Scientist: The target is a DUF1016 domain-containing protein from Bacteroidales.

Target sequence: MKENNITVDKAVQTIKGAILRAQAQASQSSNAIQLSLYYGIGRFVSINLQQAHWGTKALDNISDRLQRELPGLRGFSSGNLKKMRIFYEEWQCLSIGSPLANQLQQLENKIEEGVEIGERTLLCINRPIESADLRIEDFVGISFTHHMEILHKTTTLDERIYYIHQVNLHHWNKYVLRKYLSDDLYHHQGNMPNNFPKAIPDIKQSMKTISMFKDEYLLDFINTENLGQEVEDIDERVVEQEIVRNMRDFILQFGKDFIFMGNQYRVVLEGEEMFIDLLFFSRELAAMVAVELKYGKFKPSYLGQLCTYLQALDLTVKKPHENPSIGIVLCKEMNKAFVDIVVRNYDSPMGVATYKTKQDMPEELQKALPDLDKMKDLFCKSL

Starting minibinder: MTEELKKDLEKIKKVFGEDVEVLLAADFGDHFTMFLFKDQKTKKWYFLSFGPDGSVLELIQFS

A model of the two together, with the target as the first chain:
Amino acid sequence: MKENNITVDKAVQTIKGAILRAQAQASQSSNAIQLSLYYGIGRFVSINLQQAHWGTKALDNISDRLQRELPGLRGFSSGNLKKMRIFYEEWQCLSIGSPLANQLQQLENKIEEGVEIGERTLLCINRPIESADLRIEDFVGISFTHHMEILHKTTTLDERIYYIHQVNLHHWNKYVLRKYLSDDLYHHQGNMPNNFPKAIPDIKQSMKTISMFKDEYLLDFINTENLGQEVEDIDERVVEQEIVRNMRDFILQFGKDFIFMGNQYRVVLEGEEMFIDLLFFSRELAAMVAVELKYGKFKPSYLGQLCTYLQALDLTVKKPHENPSIGIVLCKEMNKAFVDIVVRNYDSPMGVATYKTKQDMPEELQKALPDLDKMKDLFCKSL
Amino acid sequence: MTEELKKDLEKIKKVFGEDVEVLLAADFGDHFTMFLFKDQKTKKWYFLSFGPDGSVLELIQFS
Repeated sequence: MKENNITVDKAVQTIKGAILRAQAQASQSSNAIQLSLYYGIGRFVSINLQQAHWGTKALDNISDRLQRELPGLRGFSSGNLKKMRIFYEEWQCLSIGSPLANQLQQLENKIEEGVEIGERTLLCINRPIESADLRIEDFVGISFTHHMEILHKTTTLDERIYYIHQVNLHHWNKYVLRKYLSDDLYHHQGNMPNNFPKAIPDIKQSMKTISMFKDEYLLDFINTENLGQEVEDIDERVVEQEIVRNMRDFILQFGKDFIFMGNQYRVVLEGEEMFIDLLFFSRELAAMVAVELKYGKFKPSYLGQLCTYLQALDLTVKKPHENPSIGIVLCKEMNKAFVDIVVRNYDSPMGVATYKTKQDMPEELQKALPDLDKMKDLFCKSL
Repeated sequence: MTEELKKDLEKIKKVFGEDVEVLLAADFGDHFTMFLFKDQKTKKWYFLSFGPDGSVLELIQFS
């Protein structure tokens, strides 16, 4: 065994050397260096507590010696050394294991034997393709304190990655993060891309708003079979009209808490006349909900339009006791990752959802119908 | 830089290229070394540690 029992004195000198080397390599303090160092110290402590049978006071003694030998050192209390151990133990699951490690060792042995390895062979060493959905920028973009808050309240990798991403995206301090962790935001998030955590300062209201919306609505009561000239324009108008005609069915899908205020709802702001496609009031949110309906794929310009509607509503329609108005873009298609990035540019609370109509019937029915593209080709060749 | 760090860094360079961007290199004495570095070919970051016998102890690839 290569990892033998370590006295406190040797452990202190090992950790001290690692600290000083990290400080010398970083002419400026970097969170990435600090987190990497803490992970390494955590590994060192974890292994030695398990294998070296350190006494009950070992971490206290190490902490005291580090602070004496490195005057001004902060963050290396016995409690923080234990946190570094936990940090290692909870994140070691990201280690890819032995496949690439074995390839590195085997290639090194071949090079030492003088076997010529082509540059392309080195490039083709199989690097793991599958990794956790965790970017380095996200992981090192939050402090050790943030990491420890997340690890304390979460158990799954997906949940941890979620909160790491949210802290980076919204620049949460540790107190905001702690509140969202306590309120279990991860399990109360809708799948709908939104900016509600940023745009709604009240955490209870933010969480309610997140939970009120879906990322996709099945509106199978809407029939868009229209053979008019401008199919795109006609379908959008028909969708709005079908929603109004079938408001009971829409509310069952959209949410029973919503009260319909009107369609093509007129608002005037500084002489500029605007018409909101669909306007609702949510009793639970105590806020108006404006819906911008689009037939095609999401475009960023839809958020700008909707943001203007929300400003107009809050300045001219909203009552003093009501919360700020909320906007939803309801469109046929979206790239959720792209929308998630773009929506954060706004301070008004907005989200983007998709919908399916009757013409979007299950694939089984679509497969039973003739391929329309092939039918068009046949007709063109006949003409 | 210690002799162990130099030796282990050369292993990284032979596999990932001479142009790797090393952000951290740390030596934990006779126990392990560790590196945080970027592969310039794939632009991916790695955390890698070697044992005293030169074996790879941990490898984390960031997306």

Colleague: Every structure and binding outcome here is computed rather than measured.

Scientist: What does F47->H/I60->E do to the starting binder?

Colleague: It brings a large predicted loss. Binder F47 packed against target S36 and Y39, and binder I60 against target L94 and S95. The variant has no reliable pose, but polar replacements probably suit these packing sites poorly.

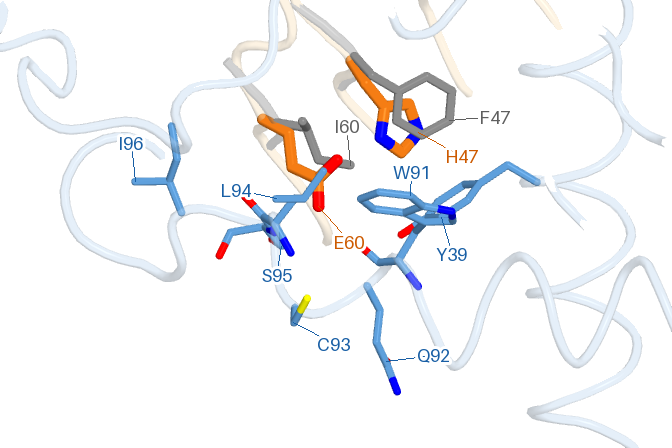
I60->E/F47->H overlaid on the earlier pose near target Y39, L94 and S95, with old side chains gray, new ones orange and target residues blue. Only one of the repeated predictions is pictured each time, with dashes for its possible hydrogen bonds; the description keeps to bonds found in a majority of the models.

Scientist: And M1->T/F16->D/V56->T?

Colleague: That ranks worse, and its placement is uncertain. Binder V56 lay against target A101 and L104, F16 grazed that same leucine, and M1 made no lasting contact. A hydroxyl and a charge may be unwelcome beside this nonpolar patch.

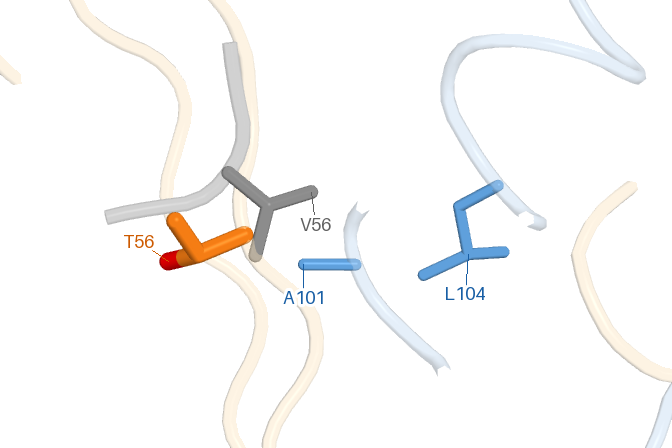
V56->T overlaid on the earlier pose beside target A101 and L104.

Scientist: What about L5->F/F28->I?

Colleague: Predicted affinity falls, with no dependable pose. Binder L5 only brushed target R21, whereas F28 spread across target T14, A18, G40, I41 and F44. Branched isoleucine may cover that surface less well than a flat ring.

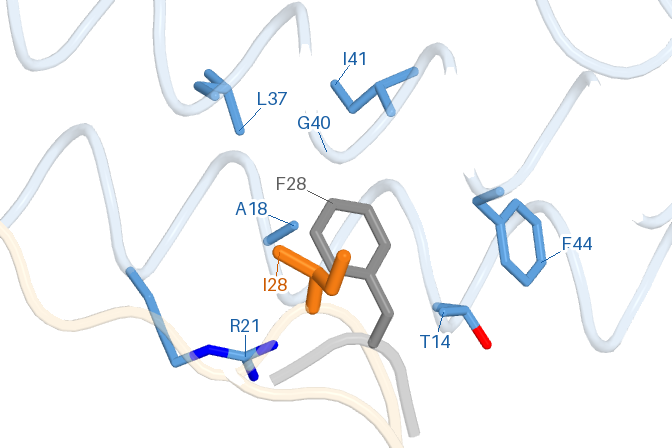
F28->I near target T14, A18, G40, I41 and F44.

Scientist: How does L23->Y/F28->G/F32->I/E58->S fare?

Colleague: It is far inferior by the score and cannot be placed reliably. Binder L23 touched target I33, while F28 and F32 both covered target G40 and F44. Binder E58 formed a salt bridge with target R43 and hydrogen bonds with Y39 and Y88. Both rings and the charge go together, so the cause is unresolved.

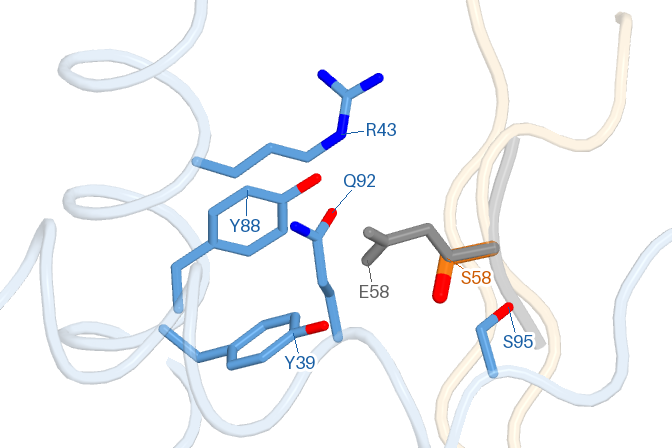
E58->S overlaid on the earlier pose near target Y39, R43 and Y88.

Scientist: What happens with K11->E/L24->V/H31->M/S55->H?

Colleague: The ranking is essentially unchanged, so the starting design remains the current lead. Binder V24 keeps target I33 and S36 but loses A22, while binder M31 adds target I47 to I6 and F44. Binder E11 loses the contact with target E108, and H55 finds no steady partner. These changes may be minor or may cancel.

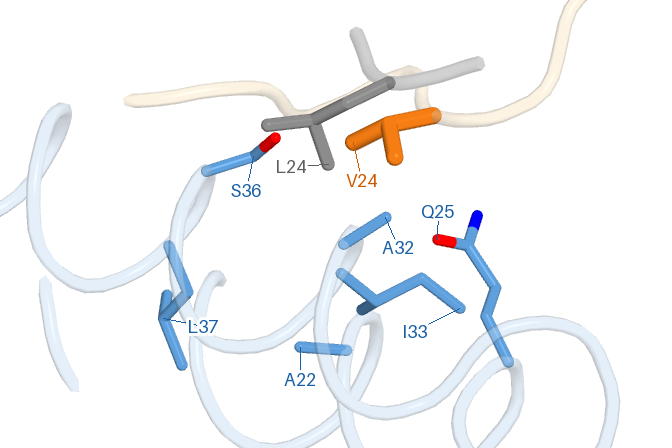
L24->V near target A22, I33 and S36.

Scientist: And L5->F/F28->Y/D30->H/D53->L?

Colleague: It underperforms badly in silico and has no trustworthy pose. Of the four binder residues, only F28 packed firmly on the target. Tyrosine's hydroxyl may fit poorly near target G40 and I41, though the other substitutions could affect the binder's own fold.

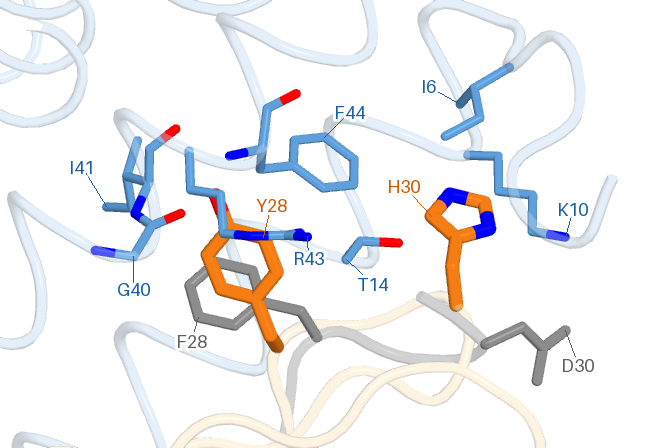
F28->Y/D30->H overlaid on the earlier pose near target T14, G40, I41 and F44.

Scientist: What comes of M34->L/L36->F/E58->D?

Colleague: A predicted gain, making this the current lead. Binder L34 packs on target Y39 instead of S36 and G40, and binder F36 reaches target S36 and I136, where leucine met A32. The shorter binder D58 keeps the salt bridge to target R43 and hydrogen-bonds to S95 instead of the tyrosines. Binder S63 also gains a backbone hydrogen bond to target I136. The sheet may be seated more snugly.

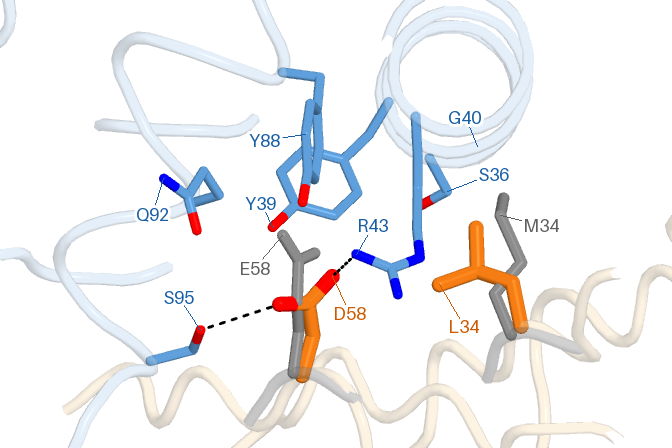
E58->D/M34->L near target S36, Y39, R43 and S95.

Scientist: From there, what does F32->S/L34->Y do?

Colleague: Predicted affinity falls sharply, and the pose becomes unreliable. Binder F32 covered target G40, R43, F44 and I47, which little serine could hardly do. Tyrosine may also be too bulky where binder L34 met target Y39.

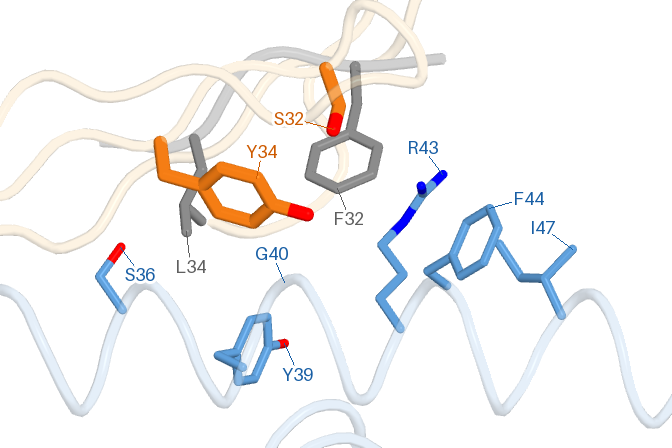
L34->Y/F32->S near target Y39, G40, R43, F44 and I47.

Scientist: How about F36->L/T42->N/D58->E?

Colleague: It ranks worse. Binder L36 only skims target S36 and I136, and binder E58 hydrogen-bonds to target Y39 but lacks the R43 salt bridge. Binder position 42 has no steady contact either way. Since this reverses two earlier substitutions, F36, D58 or both probably contributed to that gain.

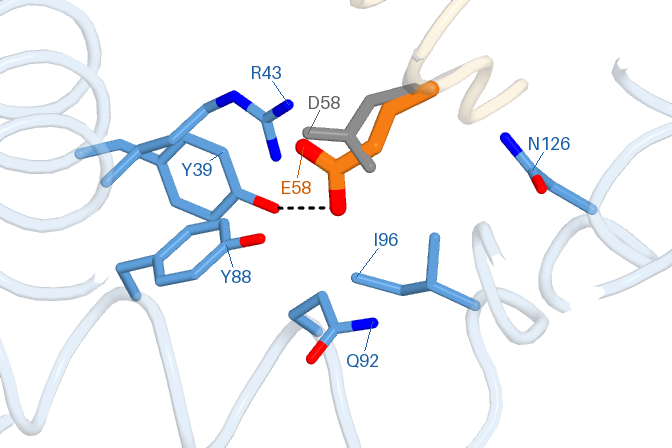
D58->E near target Y39, R43 and Y88, with the old binder overlaid on the new pose.

Scientist: And F28->M/L59->I/F62->L?

Colleague: That gives a large predicted loss, without a dependable pose. Binder F28 rested on target G40, I41 and F44, binder L59 on target L100 and A101, and binder F62 on target L134, I136 and F139. All the replacements are hydrophobic, so shape probably matters somewhere among them.

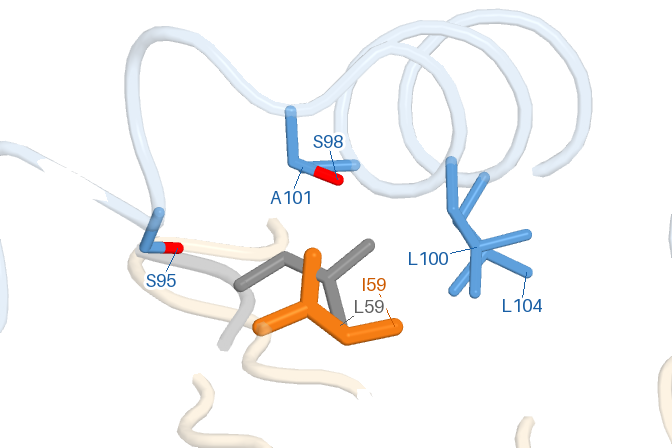
L59->I near target L100, A101 and L104.

Scientist: What does L24->S/A26->M give?

Colleague: It outperforms the current lead in silico and replaces it. Binder S24 retains only light contact with target S36, but M26 packs on target S36 and L37, where alanine had no steady partner. Binder F36 adds target A32 and V140. Methionine's reach plausibly outweighs the lost leucine.

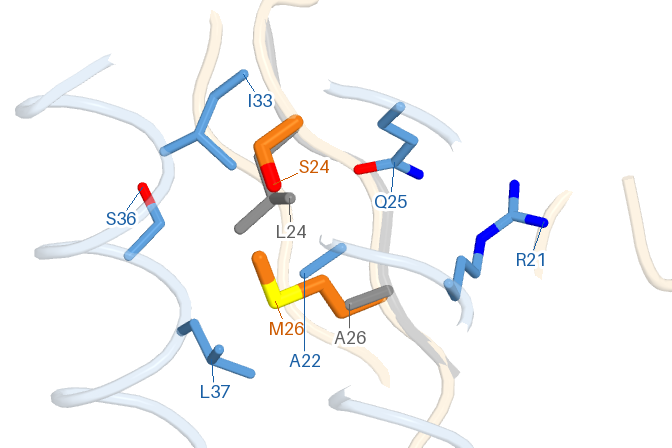
L24->S/A26->M near target Q25, S36 and L37, with the old binder overlaid on the new pose.

Scientist: What about F28->S/S63->R?

Colleague: The pair is inferior by the score. Binder R63 lies against target D133 and R135 and keeps its backbone hydrogen bond to L134. Binder S28 contacts only target A18, giving up the ring's broad footprint, and binder F32 loses target R43 and F44. This suggests F28 helps seat its neighbor too.

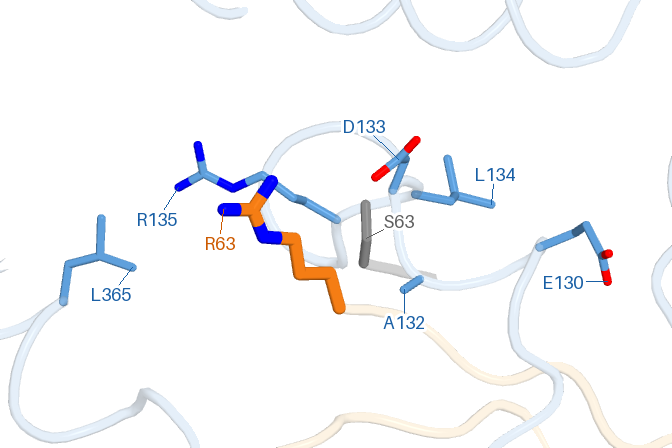
S63->R near target D133, L134 and R135.

Scientist: And L34->M/W45->I/I60->T?

Colleague: It ranks far worse, with no reliable placement. Binder L34 and I60 both touched target Y39, I60 also met L94, and binder W45 lay on target I136. The starting design accommodated M34, so I suspect the smaller side chains at 45 and 60.

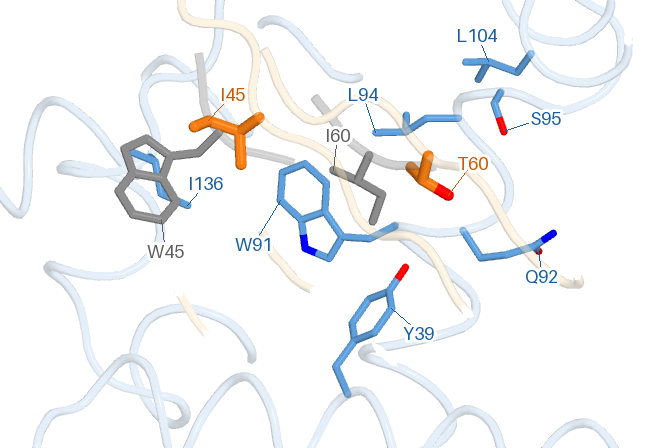
I60->T/W45->I near target Y39, L94 and I136.

Scientist: How does F50->Y/L59->I do?

Colleague: Predicted affinity rises, and this becomes the current lead. Binder Y50 hydrogen-bonds to target E108, where phenylalanine had no lasting contact. Binder I59 packs on target L100 and A101 without leucine's backbone bonds to S95 and I96, and binder Y46 gains a hydrogen bond to target N126. The new hydroxyl is a plausible contributor. I59 is tolerated here, so its earlier loss may have come from the accompanying substitutions.

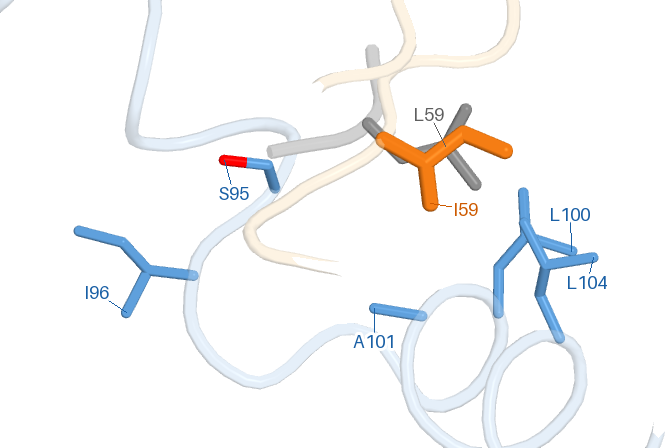
L59->I near target S95, I96, L100 and A101.

Scientist: What happens with D27->N/I60->L/F62->R/S63->V?

Colleague: It is superior by the score and takes over as the current lead. Binder L60 keeps target Y39 and trades L94 for W91 and S95, while binder M26 and F28 add target I33 and L37, respectively. Yet binder N27 and V63 lose hydrogen bonds to target R21 and L134, and binder R62 gives up the ring's packing on target L134, I136 and F139. The contacts don't clearly explain this result.

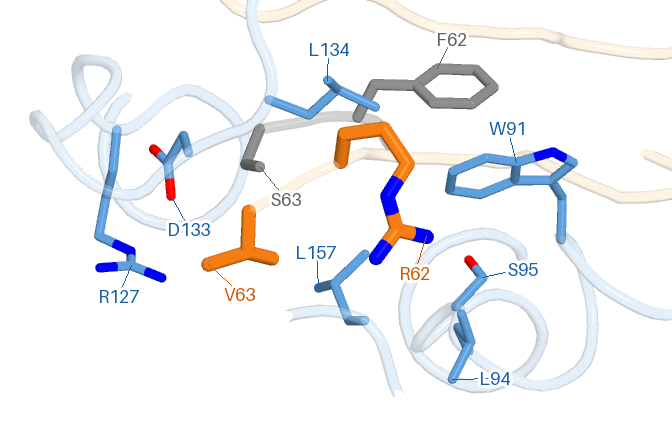
S63->V/F62->R near target W91, L94, D133 and L134, with the old binder overlaid on the new pose.

Scientist: And L48->A/I59->L/L60->E/R62->F?

Colleague: It underperforms by a wide margin in silico. Binder A48 loses target L104, although L59 picks it up, and the restored F62 only grazes target F139. Binder E60 hydrogen-bonds to target Y39 but loses W91. Reduced hydrophobic packing at 48 and 60 is a plausible cause.

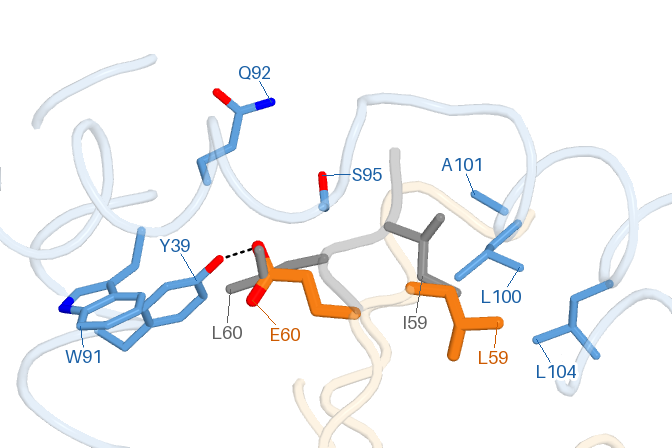
I59->L/L60->E near target Y39, W91, L100 and L104.

Scientist: Which design is best overall?

Colleague: The one carrying M34->L/L36->F/E58->D, L24->S/A26->M, F50->Y/L59->I and D27->N/I60->L/F62->R/S63->V. It ranks far better than the start and has a confidently predicted interface.

Its sequence: MTEELKKDLEKIKKVFGEDVEVLSAMNFGDHFTLFFFKDQKTKKWYFLSYGPDGSVLDILQRV

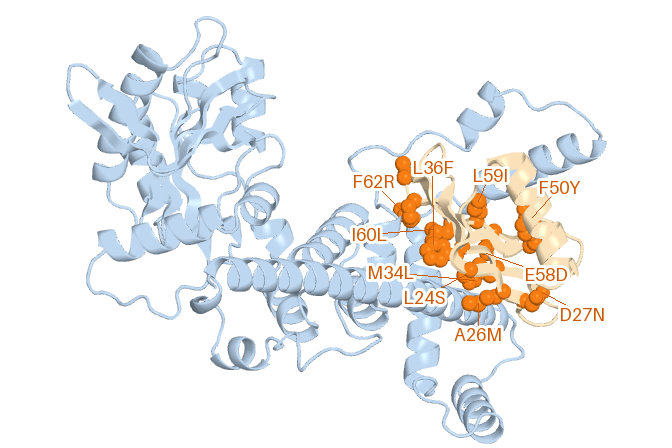
The final complex, with the target pale blue, the binder pale orange and side chains that differ from the start as orange spheres.

Scientist: So what does this target want from a binder?

Colleague: The predictions favor a largely hydrophobic sheet laid along the target helix from A32 to F44. Binder F28 and F32 put flat rings over target G40, M26 reaches target L37, and L34, F47 and L60 surround target Y39. Binder F36 and W45 cover target I136 and F139, while L48, V56 and I59 meet the patch formed by target L100, A101 and L104.

The favored polar contacts pair binder D58 with target R43, and binder Y50 with target E108. Binder positions 24, 62 and 63 appear more forgiving.

The predictions argue against replacing binder F28 or F32, shrinking F36 or W45, or putting a polar side chain at 60. Because substitutions always came in groups, each preference remains an inference.